# Nanobody mutations against a bacterial plasmid stability protein

Target, a bacterial plasmid stability protein: MKYLLDTNVISEIRKRNSNPRVLSYMRNIPIEDLFLSVVCIGEIAKGIEKLPLGKKKEELAYWLDSAVPEQFADCILPLDSECMQEWGRMCAKSKRTLPVLDSLIAATALVHRLILLTRNISDFEDIPGLSCISPWNGKH

Starting nanobody, numbered sequentially along the chain: QLQLVESGGGLVQAGGSLRLSCTASGSTLSMGWFRQGPGKEREFVAYINRSGGKTYYADSVKGRFTISRDNAKNTLYLQMNSLKSEDTAVYYCAAYDSSVLFTEVWGKGTRVTVSS

Co-folded model of the target and the binder:
């Protein structure tokens, strides 16, 4: 089983006082089965840039520059042509206007046949073929 | 679980040098040195990535301190030259555990006292 991490999962794991259920769920997944999207990298970078100058911003900047690429190396997935074509097909067939960042993450998961780990399963429930699990709930 | 043990702290006169070591019980990703002076908040000192190819220093120590690592020995170093009384602090080693996603571990610290 291979997984794509939504930004909210990564943010939770990084916390000093993380939810024990989420930590337990994630510890049972081999690190080599975990993937990130470049969309997630962008969301994290944006969040860090908005922080006021100080120790928290510096710590997060080092974490994004060092720990993330060191842990995920070749498992940070780009938005290539195949991904964007799936995104276009998915958005055109949807009965609602899909939020851009969520739909890009969903298209990445579909193309690479990954299970999306996210806190907000309801945001993705209407996307055909997408498997989602919330580590907060411990089930699919 | 990853453990970090610092050593090499002590008493030294201003202008002197010390070399701190931090031995990890297993493989690590990025590692760093932090310090907490008397009555002060903990502050960043230096940082090094896993390969050793990328280093980062606080402005207060640039040109005086050198961070390095020996991955074969799981050991991090801090060469401290031209020491000042302001460098007096407990120095802490920190590292990201390579086996547990995004887990940062800290040592207990080693005391450095710079006398004038």
């Amino acid at each position: 089983m291979k997984y794509l991490l939504d930004t909210n999962v990564i943010s939770e794991i990084r916390k000093r006082n993380s939810n024990p259920r989420v930590l337990s769920y994630m510890r049972n997944i081999p690190i080599e089965d975990l993937f990130l999207s470049v969309v997630c990298i962008g969301e994290i970078a944006k969040g860090i840039e908005k922080l006021p100058l100080g120790k928290k911003k510096e710590e997060l900047a080092y974490w994004l520059d060092s720990a993330v690429p060191e842990q995920f190396a070749d498992c940070i997935l780009p938005l290539d042509s195949e991904c964007m074509q799936e995104w276009g097909r998915m958005c055109a067939k949807s009965k609602r206007t899909l939020p851009v960042l969520d739909s890009l993450i969903a298209a990445t998961a579909l193309v690479h046949r990954l299970i999306l780990l996210t806190r907000n399963i309801s945001d993705f429930e209407d996307i055909p073929g997408l498997s989602c699990i919330s580590p907060w709930n411990g089930k699919h | 679980q990853l453990q970090l043990v610092e050593s090499g702290g002590g008493l030294v006169q201003a202008g002197g040098s010390l070399r701190l070591s931090c031995t990890a019980s297993g493989s690590t990703l990025s590692m760093g040195w932090f310090r907490q002076g008397p009555g002060k908040e903990r502050e960043f000192v230096a940082y090094i990535n896993r390969s050793g190819g990328k280093t980062y220093y606080a402005d207060s120590v640039k040109g005086r301190f050198t961070i390095s690592r020996d991955n074969a020995k799981n050991t991090l170093y801090l060469q401290m030259n031209s020491l000042k009384s302001e460098d007096t602090a407990v120095y802490y080693c920190a590292a990201y555990d390579s086996s547990v996603l995004f887990t940062e571990v800290w040592g207990k610290g080693t005391r450095v006292t710079v006398s004038s």

All structures here, and all verdicts on whether binding rises, falls or holds, are computed rather than measured.

## Round 1

What would you expect if Y56→T, Y96→F and L101→D were applied to the starting binder, which serves as the first reference?

Result: Expect much weaker binding. In the reference, binder Y56 rests on target Y62, binder Y96 on target W63 and A67, and binder L101 on target I13, Q71 and F72. The variant cannot be placed reliably, so its contacts are unknown. A charged aspartate in the largely nonpolar surroundings of position 101 is a plausible cause, but any of the three mutations could contribute. None is kept.

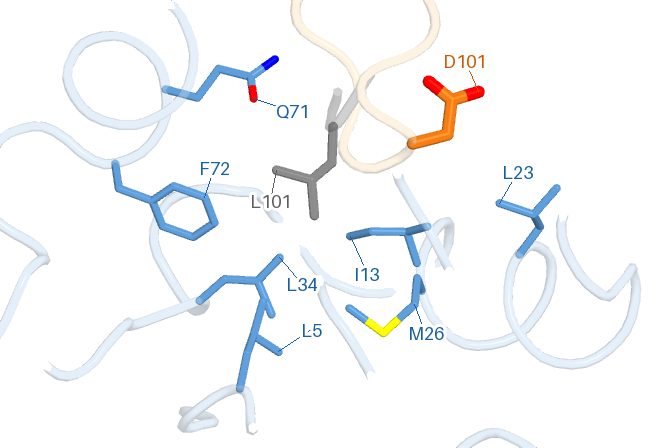
Binder mutation L101→D, with the old side chain gray, the new one orange, and target residues including I13, Q71 and F72 blue. These views use one predicted model apiece and draw its polar contacts as dashes; the text follows the consensus of the predictions, so the two can differ.

## Round 2

How would S98→R in the binder change the interaction with the target?

Result: It is predicted to change little. Serine and arginine alike only graze target I31 and Q71, which suggests that the larger side chain has room but little to do. Elsewhere, binder R50 gains packing against target E70 and binder D59 nears the like-charged target E58, while binder Y47 and F102 lose packing against target S66 and Q71, respectively. The reference stays.

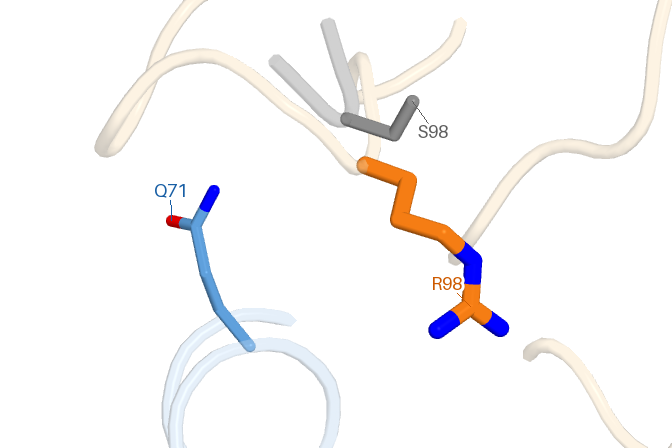
Binder mutation S98→R beside target Q71.

## Round 3

Should a binder carrying S99→V and L101→D bind the target worse than the reference?

Result: Yes, it is predicted to bind far worse. Binder S99 only brushes target I31, whereas binder L101 lies against target I13, Q71 and F72. No dependable arrangement emerges for the variant. Both variants containing L101→D fare badly, which points to a cost for burying charge here, although that mutation is not tested alone. Both mutations are dropped.

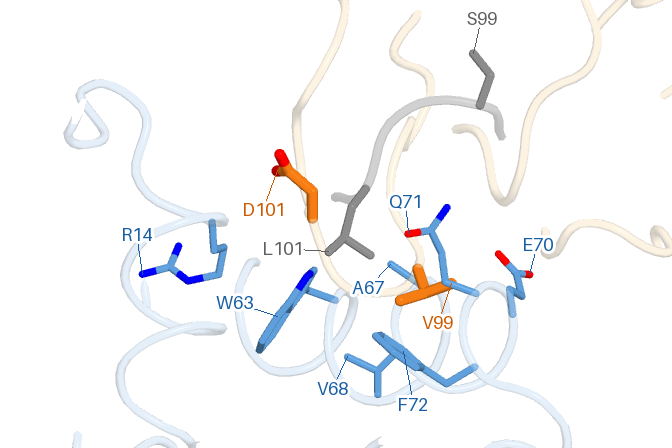
Binder mutations L101→D and S99→V, laid onto the reference pose, with target W63, V68, Q71 and F72.

## Round 4

Tell me plainly: does N49→T in the binder help or harm binding?

Result: It helps, according to the prediction. Binder N49 makes slight contact with target E70, and the threonine lightly touches both target S66 and E70. So small a difference does not explain the gain. N49→T is carried forward in the new reference.

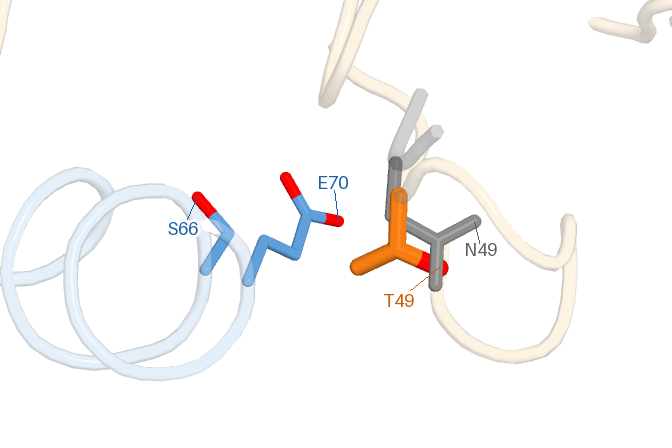
Binder mutation N49→T near target S66 and E70.

## Round 5

What would you expect if S99→R and F102→V were applied to this new reference?

Result: Expect a large loss of binding. Binder S99 is peripheral, but binder F102 nestles among target I10, I13, W63, V68, Q71 and F72 and forms a backbone hydrogen bond to that Q71. The variant has no trustworthy placement. Valine is probably too short to fill this hydrophobic pocket, though the arginine may share the blame. The reference is unchanged.

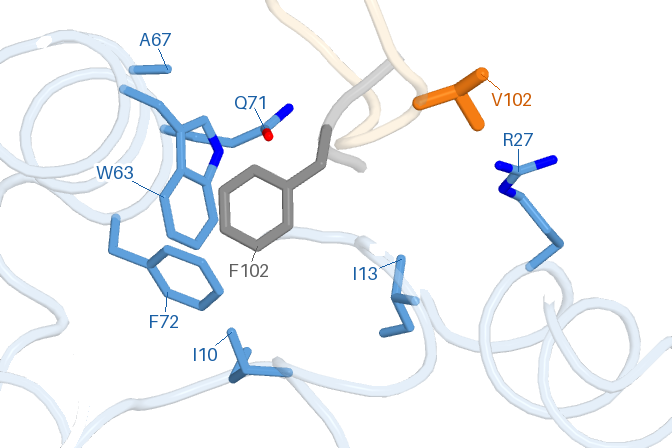
Binder mutation F102→V, laid onto the reference pose, among target I10, I13, W63 and F72.

## Round 6

How would V100→I, L101→I and F102→L together change the binder's interaction with the target?

Result: They are predicted to strengthen it. Binder I100 keeps the valine's contact with target R27 and its backbone hydrogen bond to target Q71. Where binder L101 meets target L34, Q71 and F72, the isoleucine reaches a wholly nonpolar set: I13, M26, I31, L34 and F72.

Binder L102 gives up packing against target I13, W63 and Q71, but retains I10, V68, F72 and the backbone bond, and adds A67. Binder F44 also picks up target E59. A better hydrophobic fit across the loop is a reasonable inference, with no single mutation earning the credit. All three enter the reference.

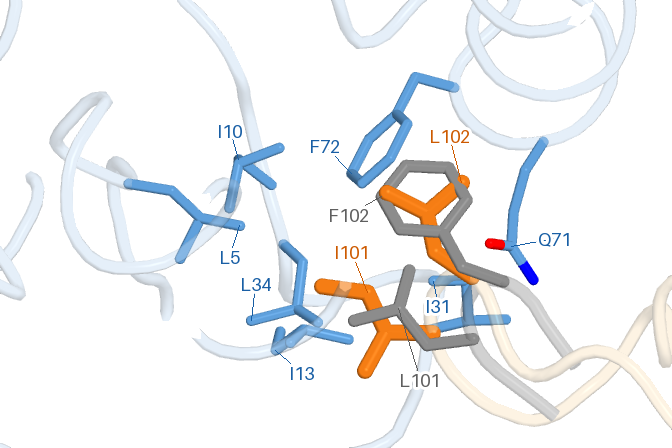
Binder mutations F102→L and L101→I among target I10, I13, I31, L34 and F72.

## Round 7

Should the L102→V variant of the binder bind worse than the reference?

Result: Yes, far worse in the prediction. Binder L102 fits against target I10, A67, V68 and F72, and with valine the complex can no longer be modelled with confidence. Valine is also nonpolar, but it is one carbon smaller and branches nearer the backbone, so the pocket appears to demand reach as well as hydrophobicity. Leucine stays.

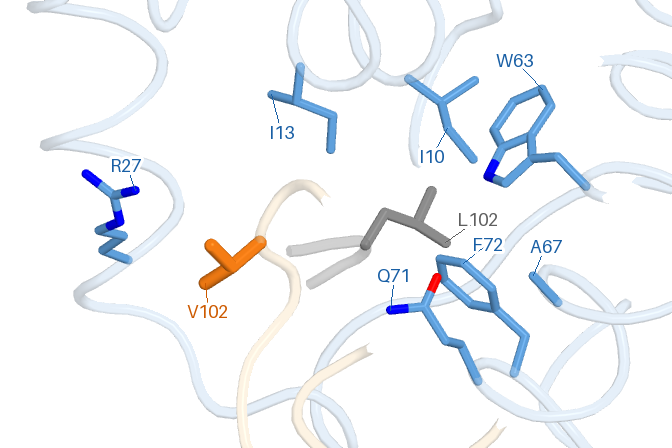
Binder mutation L102→V with target I10, I13, A67 and F72.

## Round 8

Put plainly, does L29→Y help or harm the binder?

Result: It harms predicted binding greatly. The tyrosine lies against target E70 and Q71, just as the leucine does. However, binder D97 and I100 both lose backbone hydrogen bonds to target Q71, and binder F44 leaves target E59. New packing of binder E43 against target K55 and binder L102 against target Q71 apparently fails to compensate. The bulky ring may disturb how the neighbouring loop sits around that glutamine. The mutation is dropped.

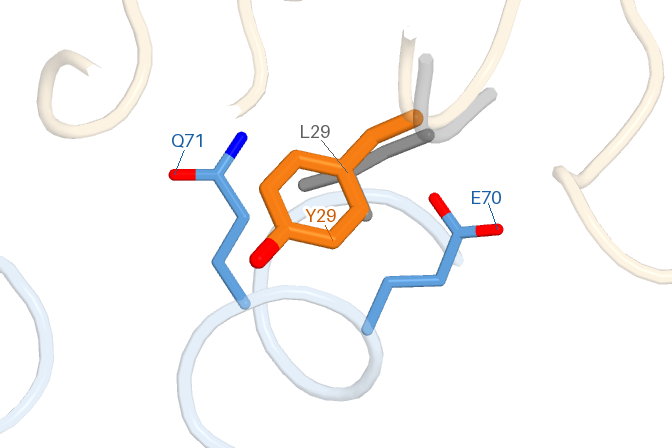
Binder mutation L29→Y beside target E70 and Q71.

## Round 9

What would you expect if S98→P were applied to the binder?

Result: Expect roughly unchanged binding. Binder S98 skims target I31 and Q71, while the proline variant forms a backbone hydrogen bond from this position to target Q71. The loop seems to tolerate proline's rigidity, but the added bond brings no clear benefit. The reference keeps serine.

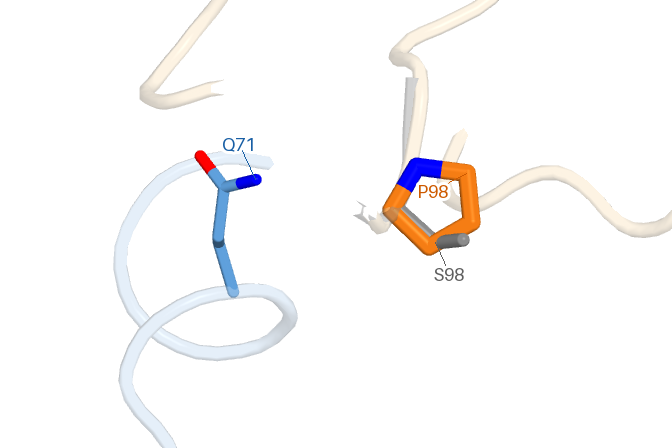
Binder mutation S98→P next to target Q71.

## Round 10

How would Y56→W and S98→T in the binder change the interaction?

Result: They are expected to strengthen it. Binder Y56 rests on target Y62 and hydrogen-bonds to target D65. Tryptophan gives up that bond but spreads across target Y62, D65 and S66. Binder Y47 also gains packing against target Y62, and binder R50 against target E70.

Binder T98, like the serine, hardly engages target I31 and Q71. The broader ring is therefore the likelier cause, though this round cannot separate the two mutations. Both join the reference.

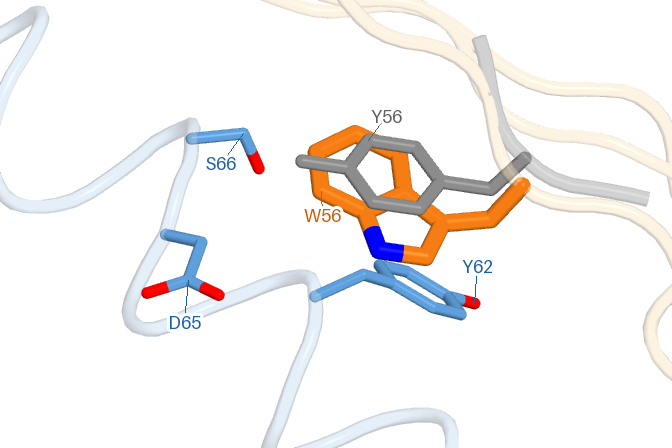
Binder mutation Y56→W against target Y62, D65 and S66.

## Round 11

Should a binder with T49→N and R50→N bind worse than the reference?

Result: Yes, it is computed to bind far worse. The contacts do not show why: binder position 49 still brushes target S66 and E70, and binder position 50 keeps its packing and backbone hydrogen bond with target E70. Undoing the favorable mutation of round 4 probably contributes, and replacing a positive arginine beside a glutamate may add to the cost. Neither mutation is kept.

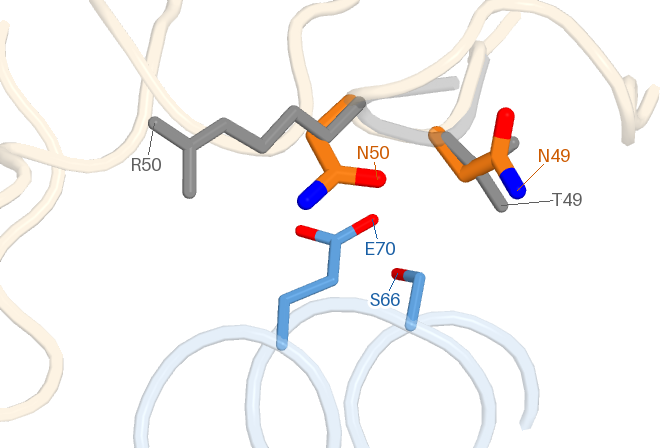
Binder mutations R50→N and T49→N near target S66 and E70.

## Round 12

Tell me plainly: do L29→T and Y96→F help or harm the binder?

Result: They do severe harm to predicted binding. In the reference, binder L29 covers target E70 and Q71, while binder Y96 sits against target W63 and A67 and hydrogen-bonds to the tryptophan. The variant's position is too uncertain to read contacts from. Phenylalanine lacks tyrosine's hydroxyl, and threonine offers less nonpolar surface than leucine, so either could matter. The reference stands.

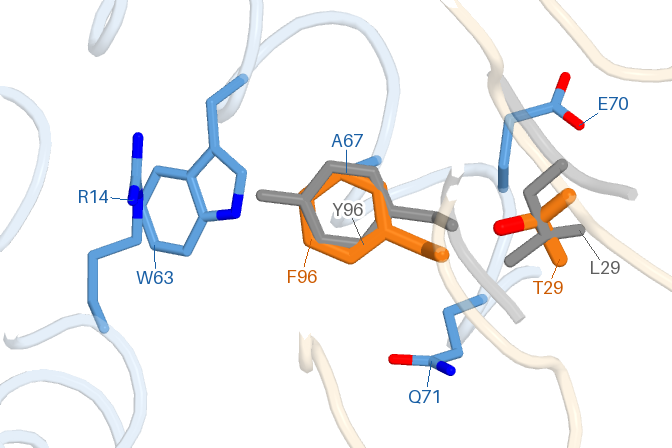
Binder mutations Y96→F and L29→T with target W63, A67, E70 and Q71.

## Round 13

What would you expect if W56→Y alone were applied to the binder?

Result: Expect much weaker binding. Tyrosine restores the hydrogen bond to target D65, but its packing shrinks to target Y62 alone. Binder Y47 and R50 also lose their packing against target Y62 and E70, respectively. Because binder T98 remains, this comparison isolates the value of tryptophan, whose broad surface seems to outweigh the hydrogen bond. Tryptophan stays.

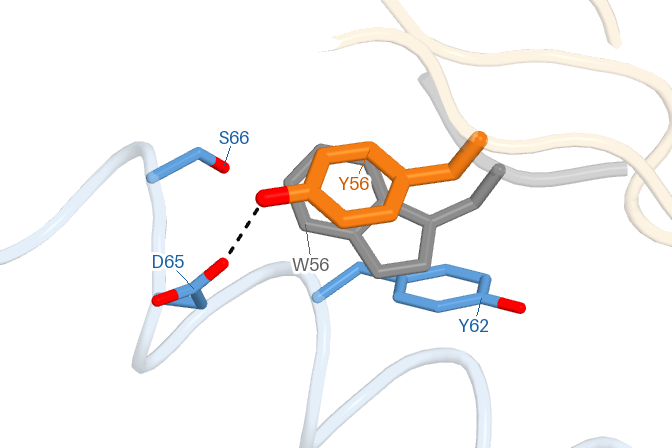
Binder mutation W56→Y against target Y62, D65 and S66.

## Round 14

How would Y96→I, S99→R and T103→L change the binder's interaction with the target?

Result: They are predicted to weaken it sharply. Binder I96 keeps target A67 but loses both the packing and the hydrogen bond with target W63. Binder R99 stays marginal, and binder L103 turns a faint contact with target R27 into a close one.

Elsewhere, binder K54 loses its salt bridge to target D65 and binder R50 its packing against target E70, while binder Y47 gains target S66 and binder L102 gains target W63. Losing the tyrosine is a plausible cause, though not an isolated one. All three mutations are dropped.

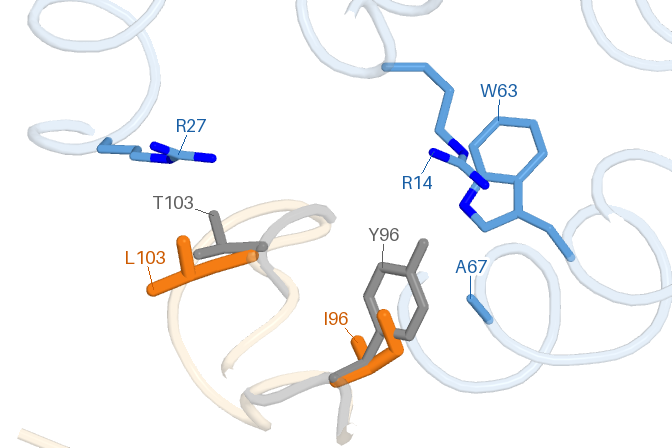
Binder mutations Y96→I and T103→L with target R14, R27, W63 and A67.

## Round 15

Should the binder variant with W56→V and I101→Y bind worse than the reference?

Result: Yes, far worse by prediction, and with no reliable bound arrangement. Valine is unlikely to cover target Y62, D65 and S66 as binder W56 does. Tyrosine may also be too large or polar for the place of binder I101 among target I13, M26, I31, L34 and F72. The two effects cannot be separated, and neither mutation is kept.

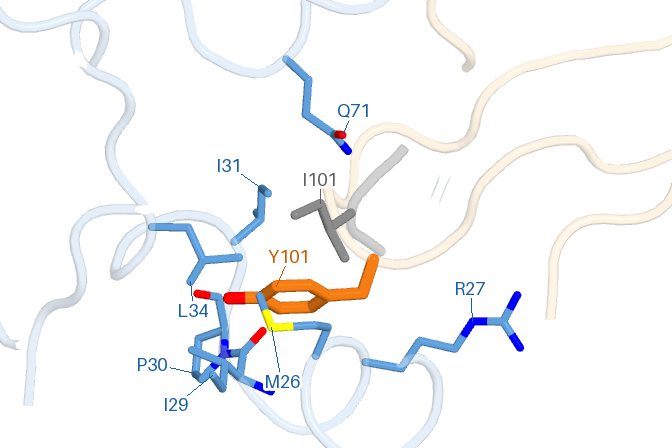
Binder mutation I101→Y, laid onto the reference pose, near target M26, R27, I31 and L34.

## Round 16

In plain terms, do Y47→W, L102→T and T103→W help or harm the binder?

Result: They harm modelled binding badly. Binder T102 loses the leucine's hydrophobic contacts and backbone bond, and only skims target I13, R27 and Q71. Binder W47 keeps target Y62 and adds a hydrogen bond to target S66. Binder W103 leans on target L23, whereas the threonine it replaces grazes target R27.

Binder F34 gains target E59, but binder R50 and I100 lose packing against target E70 and R27, respectively, and binder D97 loses its backbone bond to target Q71. In light of round 7, the short, polar residue at 102 is the leading suspect. The reference is retained.

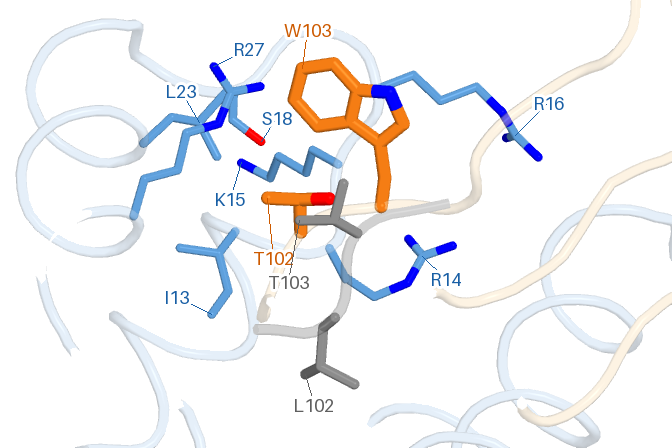
Binder mutations L102→T and T103→W with target I13, R14, L23 and R27.

## The resulting design

The best design overall comes from round 10. It carries N49→T, Y56→W, S98→T, V100→I, L101→I and F102→L, has a confidently modelled interface, and is predicted to bind far better than the start.

Final nanobody: QLQLVESGGGLVQAGGSLRLSCTASGSTLSMGWFRQGPGKEREFVAYITRSGGKTWYADSVKGRFTISRDNAKNTLYLQMNSLKSEDTAVYYCAAYDTSIILTEVWGKGTRVTVSS

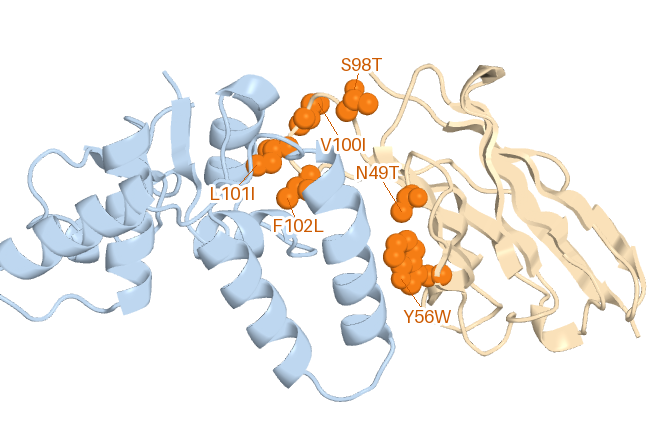
The whole final complex, with the target pale blue, the binder pale orange, and side chains that differ from the start as orange spheres.

## What this target wants

The predictions favor a binder loop that fills the target's nonpolar patch around I10, I13, L34, V68 and F72. Binder I100, I101 and L102 form the best combination tried, and backbone hydrogen bonds from binder positions 97, 100 and 102 tie the loop to target Q71.

Along the target's Y62 to Q71 stretch, they favor a binder with a broad tryptophan at 56, a tyrosine at 96 that can both pack and hydrogen-bond, leucine at 29 and threonine at 49. Binder S30 and R50 hydrogen-bond to target E70, while binder K54 and E43 form salt bridges with target D65 and K55, respectively. Binder position 98 accepts quite different side chains.

The clearest things to avoid in the binder are a short valine at 102, a bulky tyrosine at 29 and the smaller tyrosine ring at 56. Aspartate or tyrosine at 101, threonine at 102 and replacement of Y96 also look unfavorable, although those predictions come only from combined mutations.